# Mutations in a nanobody designed against a YwbE family protein

The target is a YwbE family protein from Fluviicola, or possibly one domain of it. The binder is a 126-residue nanobody.

Target sequence: MKPERKDIKPGMIVLFIQKKHQSSGELTEGIVKSLLTSAPSHPHGIKIMTVDKLVGRVVEIVDSEVD

Starting nanobody: EVQLQASGGGLVQAGGSLRLSCAASGRTSGLYVMAWFRQAPGKEREFVTAIVLRNGYASYTDSVKGRFTISRDNAKNTVYLEMNSLKPEDTAVYYCATYEVRRLGSVVGPGYYDYWGQGTQVTVSS

Co-folded model of the target and the binder:
């Protein structure tokens, strides 16, 4: 099961899928800057923006600690 | 600190199947992703597939999608690569790899990975 909105906080390191990678499923590791959707869950993952301004949907949390 | 053992390679006719295994040992608690790369003679090592160990989410390079399936058995710290409908262009040494260091970025780059198995040869004849 993919992480839910309540589990994702700014500063966490996540594995996520950018829109351009939807067909390949290519994974990217990034630091969450903000959550872009308000729903508590989504089958494709919660949409986030990273500190590097990349946008995608979260597949896994790698680091749950935030700065 | 992490050792990876890849196995299961061999010679097979085009259209055939093989199953590769990659067993991890040592300090495995910090691992989230395991990947397979391959290297054909005279070519650079290229990404094949990766799996998120906790939830089983898998990513595949386009050329193997629909033919290869990665899976994991977390109790054995092992991942498997089932390769079906093999083609001569799949001929390569296959390496499993993993990483602990957070580098931020796409996991398809071989420089993202800290630990590598020794590789297992897959040869597909026509």
């Amino acid at each position: 099961m993919k992480p839910e909105r309540k589990d994702i906080k700014p500063g966490m390191i996540v594995l996520f899928i950018q829109k351009k990678h939807q067909s390949s499923g290519e994974l990217t590791e990034g630091i969450v800057k903000s959550l872009l959707t308000s729903a508590p869950s989504h089958p494709h993952g919660i949409k986030i923006m990273t500190v590097d301004k990349l946008v995608g949907r979260v597949v896994e949390i790698v680091d749950s600690e935030v700065d | 600190e992490v050792q990876l053992q890849a196995s299961g390679g061999g010679l097979v006719q085009a259209g055939g199947s093989l199953r590769l295994s990659c067993a991890a040992s040592g300090r495995t608690s910090g691992l989230y992703v395991m990947a397979w790369f391959r290297q054909a003679p005279g070519k650079e090592r290229e990404f094949v597939t990766a799996i998120v160990l906790r939830n089983g989410y898998a990513s595949y390079t386009d050329s193997v999608k629909g033919r290869f399936t990665i899976s994991r058995d977390n109790a054995k710290n092992t991942v498997y690569l089932e390769m079906n409908s093999l083609k001569p262009e799949d001929t390569a040494v296959y390496y499993c790899a993993t990483y602990e260091v957070r580098r931020l970025g796409s996991v398809v780059g071989p420089g993202y990975y800290d630990y590598w198995g020794q590789g297992t040869q897959v040869t597909v004849s026509s």

The site spans target strand residues L27 to I31 and V59 to D63, with neighbours including I13, L15 and the stretch from S23 to E26. Numbering is sequential along each chain, without an antibody scheme.

All structures and outcomes here are computed, and none has been checked by experiment. Each mutant is compared with the parent, the best design so far.

## Y57→S

What happens when the nanobody's CDR2 tyrosine shrinks to serine?

Prediction: The mutant ranks better and becomes the parent. Y57 lies against target K2, I17, L27 and V59, whereas serine only grazes K2 and V59. Binder K65 also stops packing on target S24, and binder Y112 loses its hydrogen bond to target E29. These losses do not explain the gain.

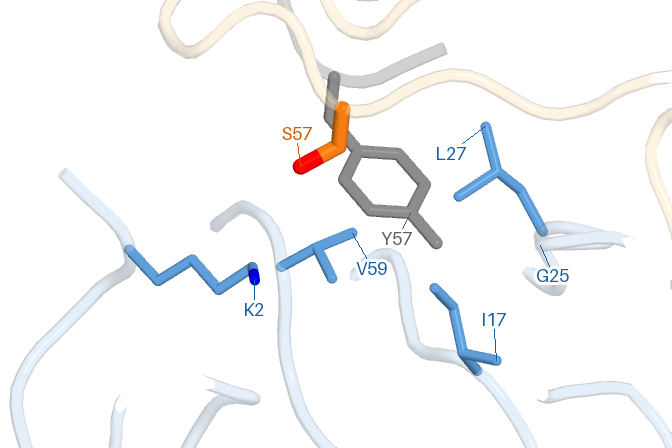
Y57→S near target K2, I17, L27 and V59, with the old side chain gray, the new one orange and target residues blue. In every panel, a dashed line is a polar contact in that particular model; some don't hold up in repeat predictions, and the text doesn't count them.

## L104→H

How does histidine fare in place of this CDR3 leucine?

Prediction: Predicted affinity falls sharply. L104 rests on target E29, G30 and I31, and the mutant cannot be placed reliably. A polar ring probably suits the nonpolar surface of I31 less well.

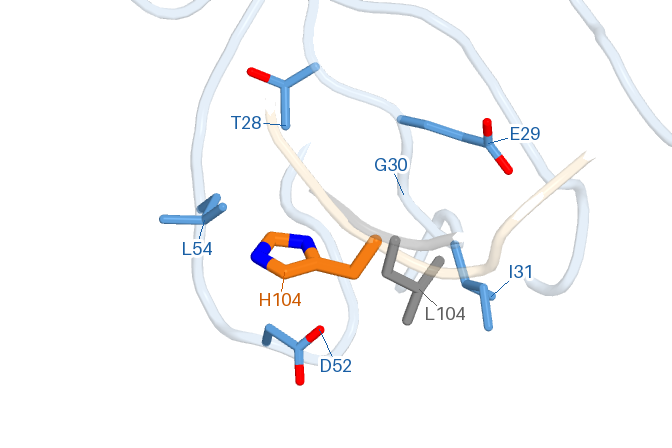
L104→H beside target E29, G30 and I31.

## S59→R

What if a CDR2 serine becomes arginine?

Prediction: It ranks far worse. S59 hydrogen-bonds to the backbone of target S24, G25 and E26. The mutant's position is uncertain, but arginine is likely too long for such a close fit.

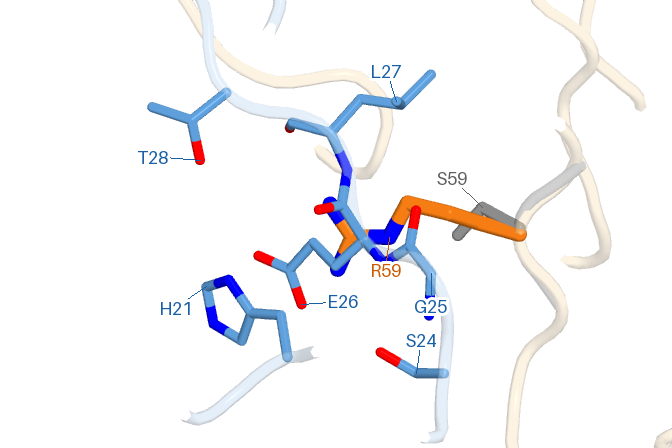
S59→R near target S24, G25 and E26, overlaid on the parent's pose.

## V52→I/A58→P

What comes of putting isoleucine and proline into CDR2?

Prediction: The ranking is much worse. Isoleucine keeps valine's packing on target L27 and E60 and adds V59. A58 brushes target S24 and G25, while proline makes no consistent contact. Proline could distort the backbone, or isoleucine could crowd the site; the pair cannot separate these.

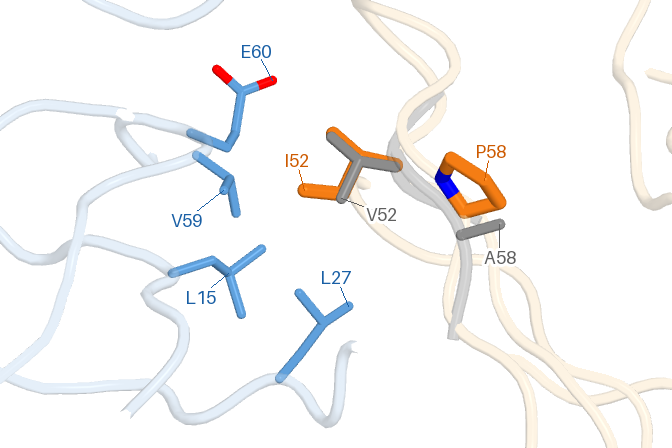
V52→I/A58→P with target L15, L27, V59 and E60.

## R54→V/L104→F

What about valine in CDR2 with phenylalanine in CDR3?

Prediction: A large fall in predicted affinity follows, with no dependable pose. Valine cannot form R54's salt bridge to target E60, and phenylalanine is bulkier than the leucine lying on target G30 and I31. Either could be responsible.

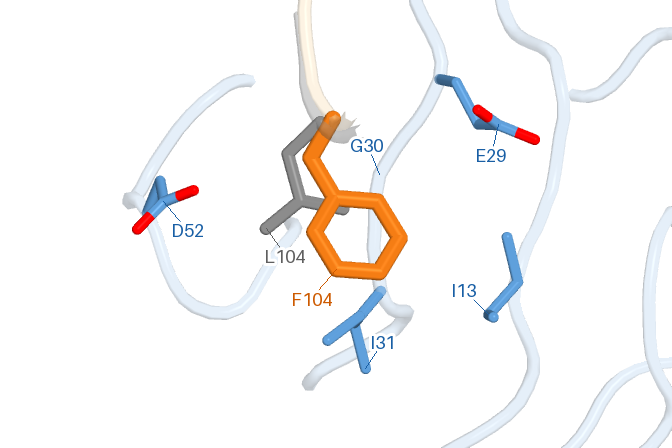
L104→F near target E29, G30 and I31.

## S106→G

What happens without this CDR3 serine's side chain?

Prediction: The mutant ranks far worse. S106 hydrogen-bonds to target E26, and the glycine version has no clear placement. Losing the hydroxyl and loosening the loop may both contribute.

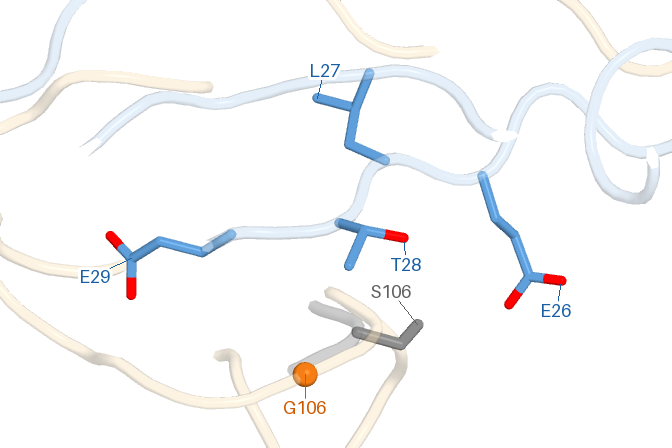
S106→G beside target E26 to E29.

## Y32→K

How does lysine do at this CDR1 position?

Prediction: Predicted affinity falls steeply, and the complex becomes uncertain. Y32 packs on target E60 and V62 and hydrogen-bonds to the backbone of D63. Despite the nearby acids, a flexible, charged chain seems a poor substitute for a flat ring.

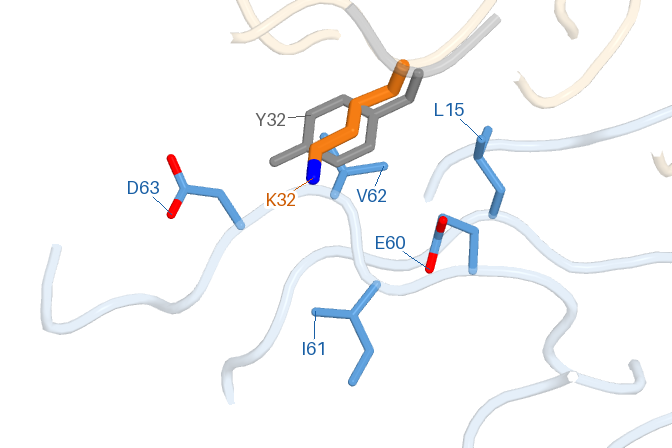
Y32→K near target E60, V62 and D63.

## G105→Q

What if this CDR3 glycine gains a side chain?

Prediction: The result ranks much worse. G105 makes a backbone-to-backbone hydrogen bond with target E29. No convincing pose emerges with glutamine, which may crowd the strand or disfavor a shape that glycine adopts easily.

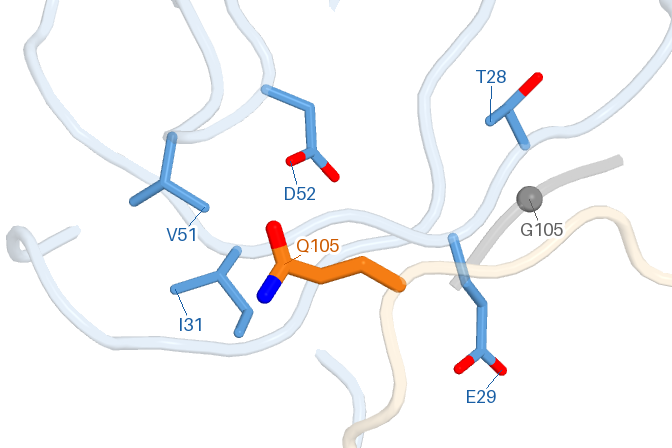
G105→Q near target T28, E29 and I31, superposed on the parent's pose.

## V52→I/Y112→L

What does isoleucine in CDR2 do alongside leucine in CDR3?

Prediction: This pair ranks far worse and cannot be confidently positioned. In the parent, V52 packs on target L27 and E60, and Y112 just reaches target E29. Both mutants carrying I52 fare poorly, but neither isolates it.

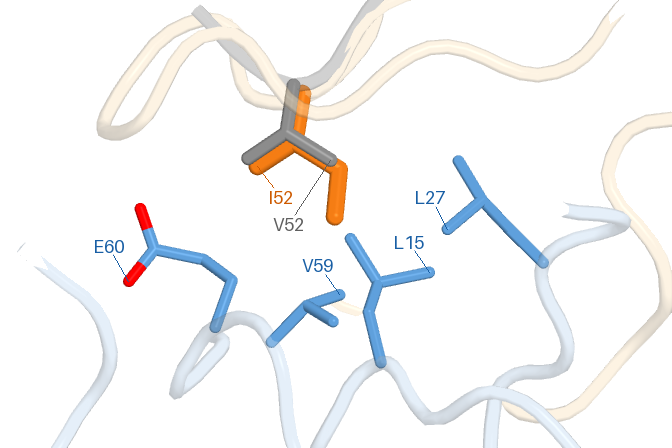
V52→I near target L27 and E60, laid over the parent's pose.

## Y32→F/Y112→F

What happens when tyrosines in CDR1 and CDR3 lose their hydroxyls?

Prediction: Predicted affinity rises sharply, and this mutant becomes the parent, retaining S57. F32 still packs on target E60 and V62 but gives up the hydrogen bond to D63. F112 packs on target E29, which Y112 only skimmed, while binder V33 loses contact with target L15. The rings may settle better without hydroxyls to accommodate, though neither mutation can be credited alone.

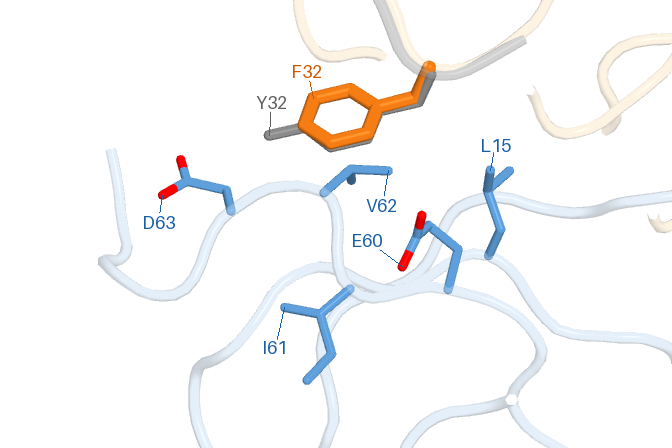
Y32→F near target E60, V62 and D63.

## F32→E

How does glutamate compare with the CDR1 phenylalanine?

Prediction: It ranks far worse, with no reliable pose. F32 covers target E60 and V62, and glutamate would put negative charge beside E60. Since lysine also fares poorly here, losing the ring is a plausible shared cause.

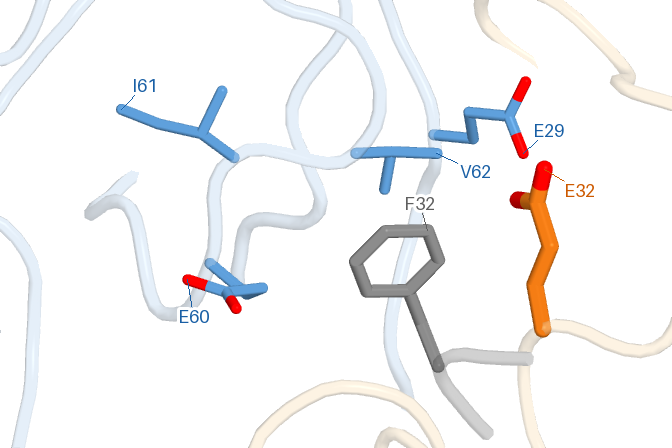
F32→E near target E60 and V62.

## Y99→T

What if this CDR3 tyrosine becomes threonine?

Prediction: Predicted affinity falls a long way. Y99 both packs on target E29 and hydrogen-bonds to it. The mutant's placement is unresolved; threonine has a hydroxyl but probably lacks the reach.

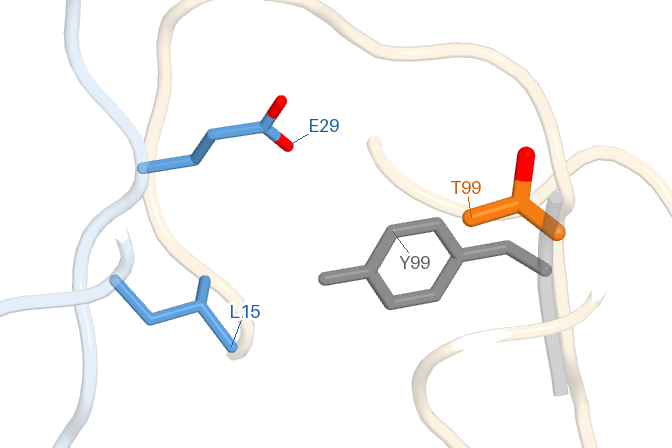
Y99→T with target L15 and E29.

## L104→H/G105→S

What follows from changing these CDR3 neighbours together?

Prediction: The ranking is far worse, and the pose is doubtful. The parent's L104 packs on target G30 and I31, while G105 bonds to the backbone of E29. Histidine alone was costly in an earlier parent, so serine's share is unknown.

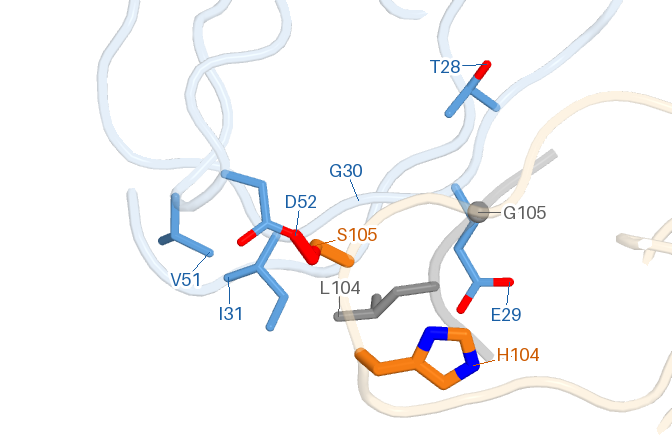
L104→H/G105→S along target T28 to I31.

## Y99→H

How does a smaller aromatic ring fare at this CDR3 position?

Prediction: The mutant ranks much worse and has no trustworthy pose. Histidine can donate a hydrogen bond but, like threonine, is shorter than tyrosine. Packing on target E29 while bonding to it may take the full length of Y99.

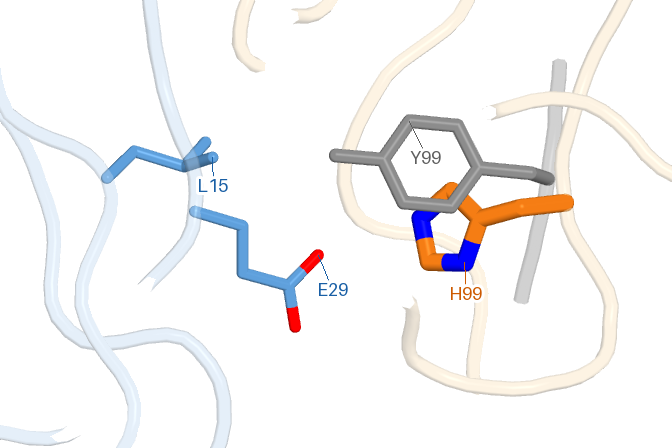
Y99→H with target L15 and E29.

## R54→Y/N55→R

What if the CDR2 arginine moves along by one, leaving tyrosine behind?

Prediction: Predicted affinity falls heavily. R54 pairs with target E60, while N55 packs on target M1 and hydrogen-bonds to the backbone of V59. With no settled pose, nothing suggests the new arginine replaces either role, and the loss cannot be assigned to one mutation.

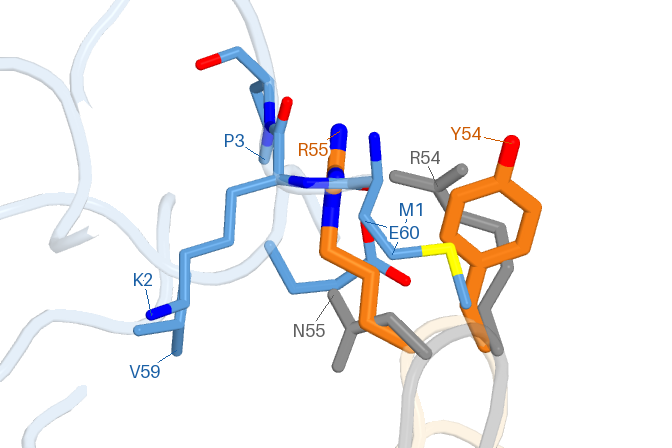
R54→Y/N55→R near target M1, V59 and E60, overlaid on the parent's pose.

## F32→I/R103→S

What about isoleucine in CDR1 with serine in CDR3?

Prediction: The pair ranks far worse, leaving the pose uncertain. F32 lies on target E60 and V62, whereas R103 only grazes target E29. The result fits a preference for a ring at 32, but losing the arginine's charge could also matter.

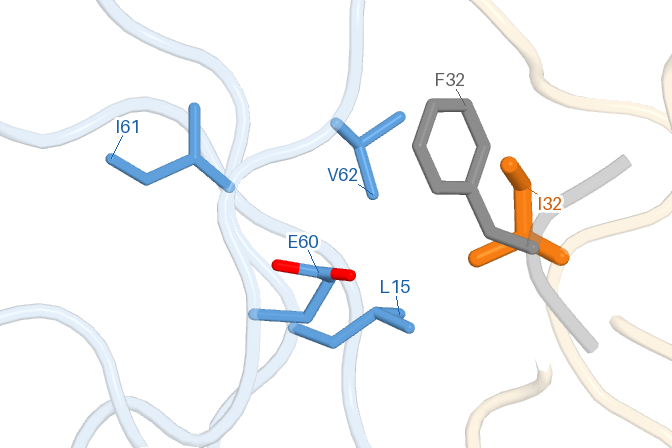
F32→I near target E60 and V62.

## R54→K

How does lysine compare with the CDR2 arginine?

Prediction: It ranks worse. Lysine still packs on target E60 but loses the salt bridge. Binder F32 also leaves E60, while binder V33 regains target L15. Positive charge alone seems insufficient; arginine's longer reach and forked tip probably suit this glutamate better.

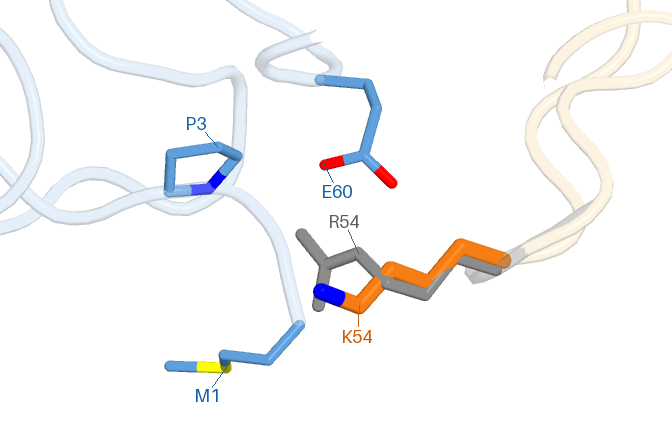
R54→K with target M1, P3 and E60.

## The final design and what the target favors

The best design carries Y32→F/Y57→S/Y112→F. It ranks far better than the start, and its interface is predicted with confidence.

Final nanobody: EVQLQASGGGLVQAGGSLRLSCAASGRTSGLFVMAWFRQAPGKEREFVTAIVLRNGSASYTDSVKGRFTISRDNAKNTVYLEMNSLKPEDTAVYYCATYEVRRLGSVVGPGFYDYWGQGTQVTVSS

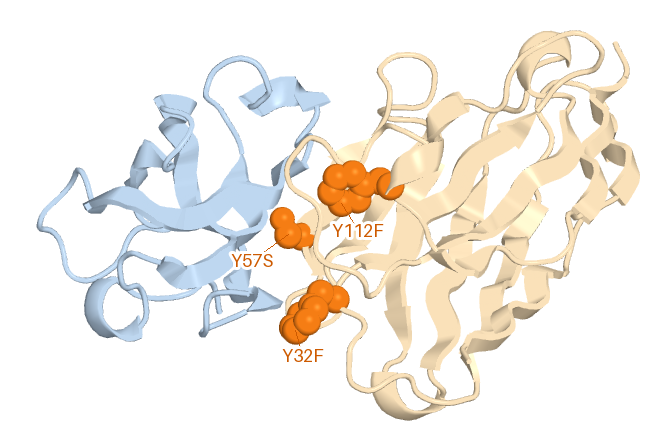
The final complex, with the target pale blue, the binder pale orange and side chains that differ from the start as orange spheres.

The predictions favor a CDR3 that runs along the target strand, with binder G105 and V107 bonding to the backbone of E29 and L27. They favor keeping glycine at 105, leucine at 104 over target G30 and I31, and serine at 106 for target E26. Binder Y99, F112 and R102 surround target E29, the last forming a salt bridge, although R102 and V107 were never varied.

Around target E60 and V62, the preferred side chains are an aromatic ring at binder 32 and arginine at 54. Phenylalanine at 32 and 112 is favored as a pair. Serine suits both 59, against the target backbone, and 57, where more contact does not mean a better ranking. V52 and N55 also sit in the interface but were changed only in pairs.

The predictions argue against charge at 32, shorter side chains at 99, histidine at 104, glycine at 106, bulk at 59 or 105, and even the conservative swap to lysine at 54.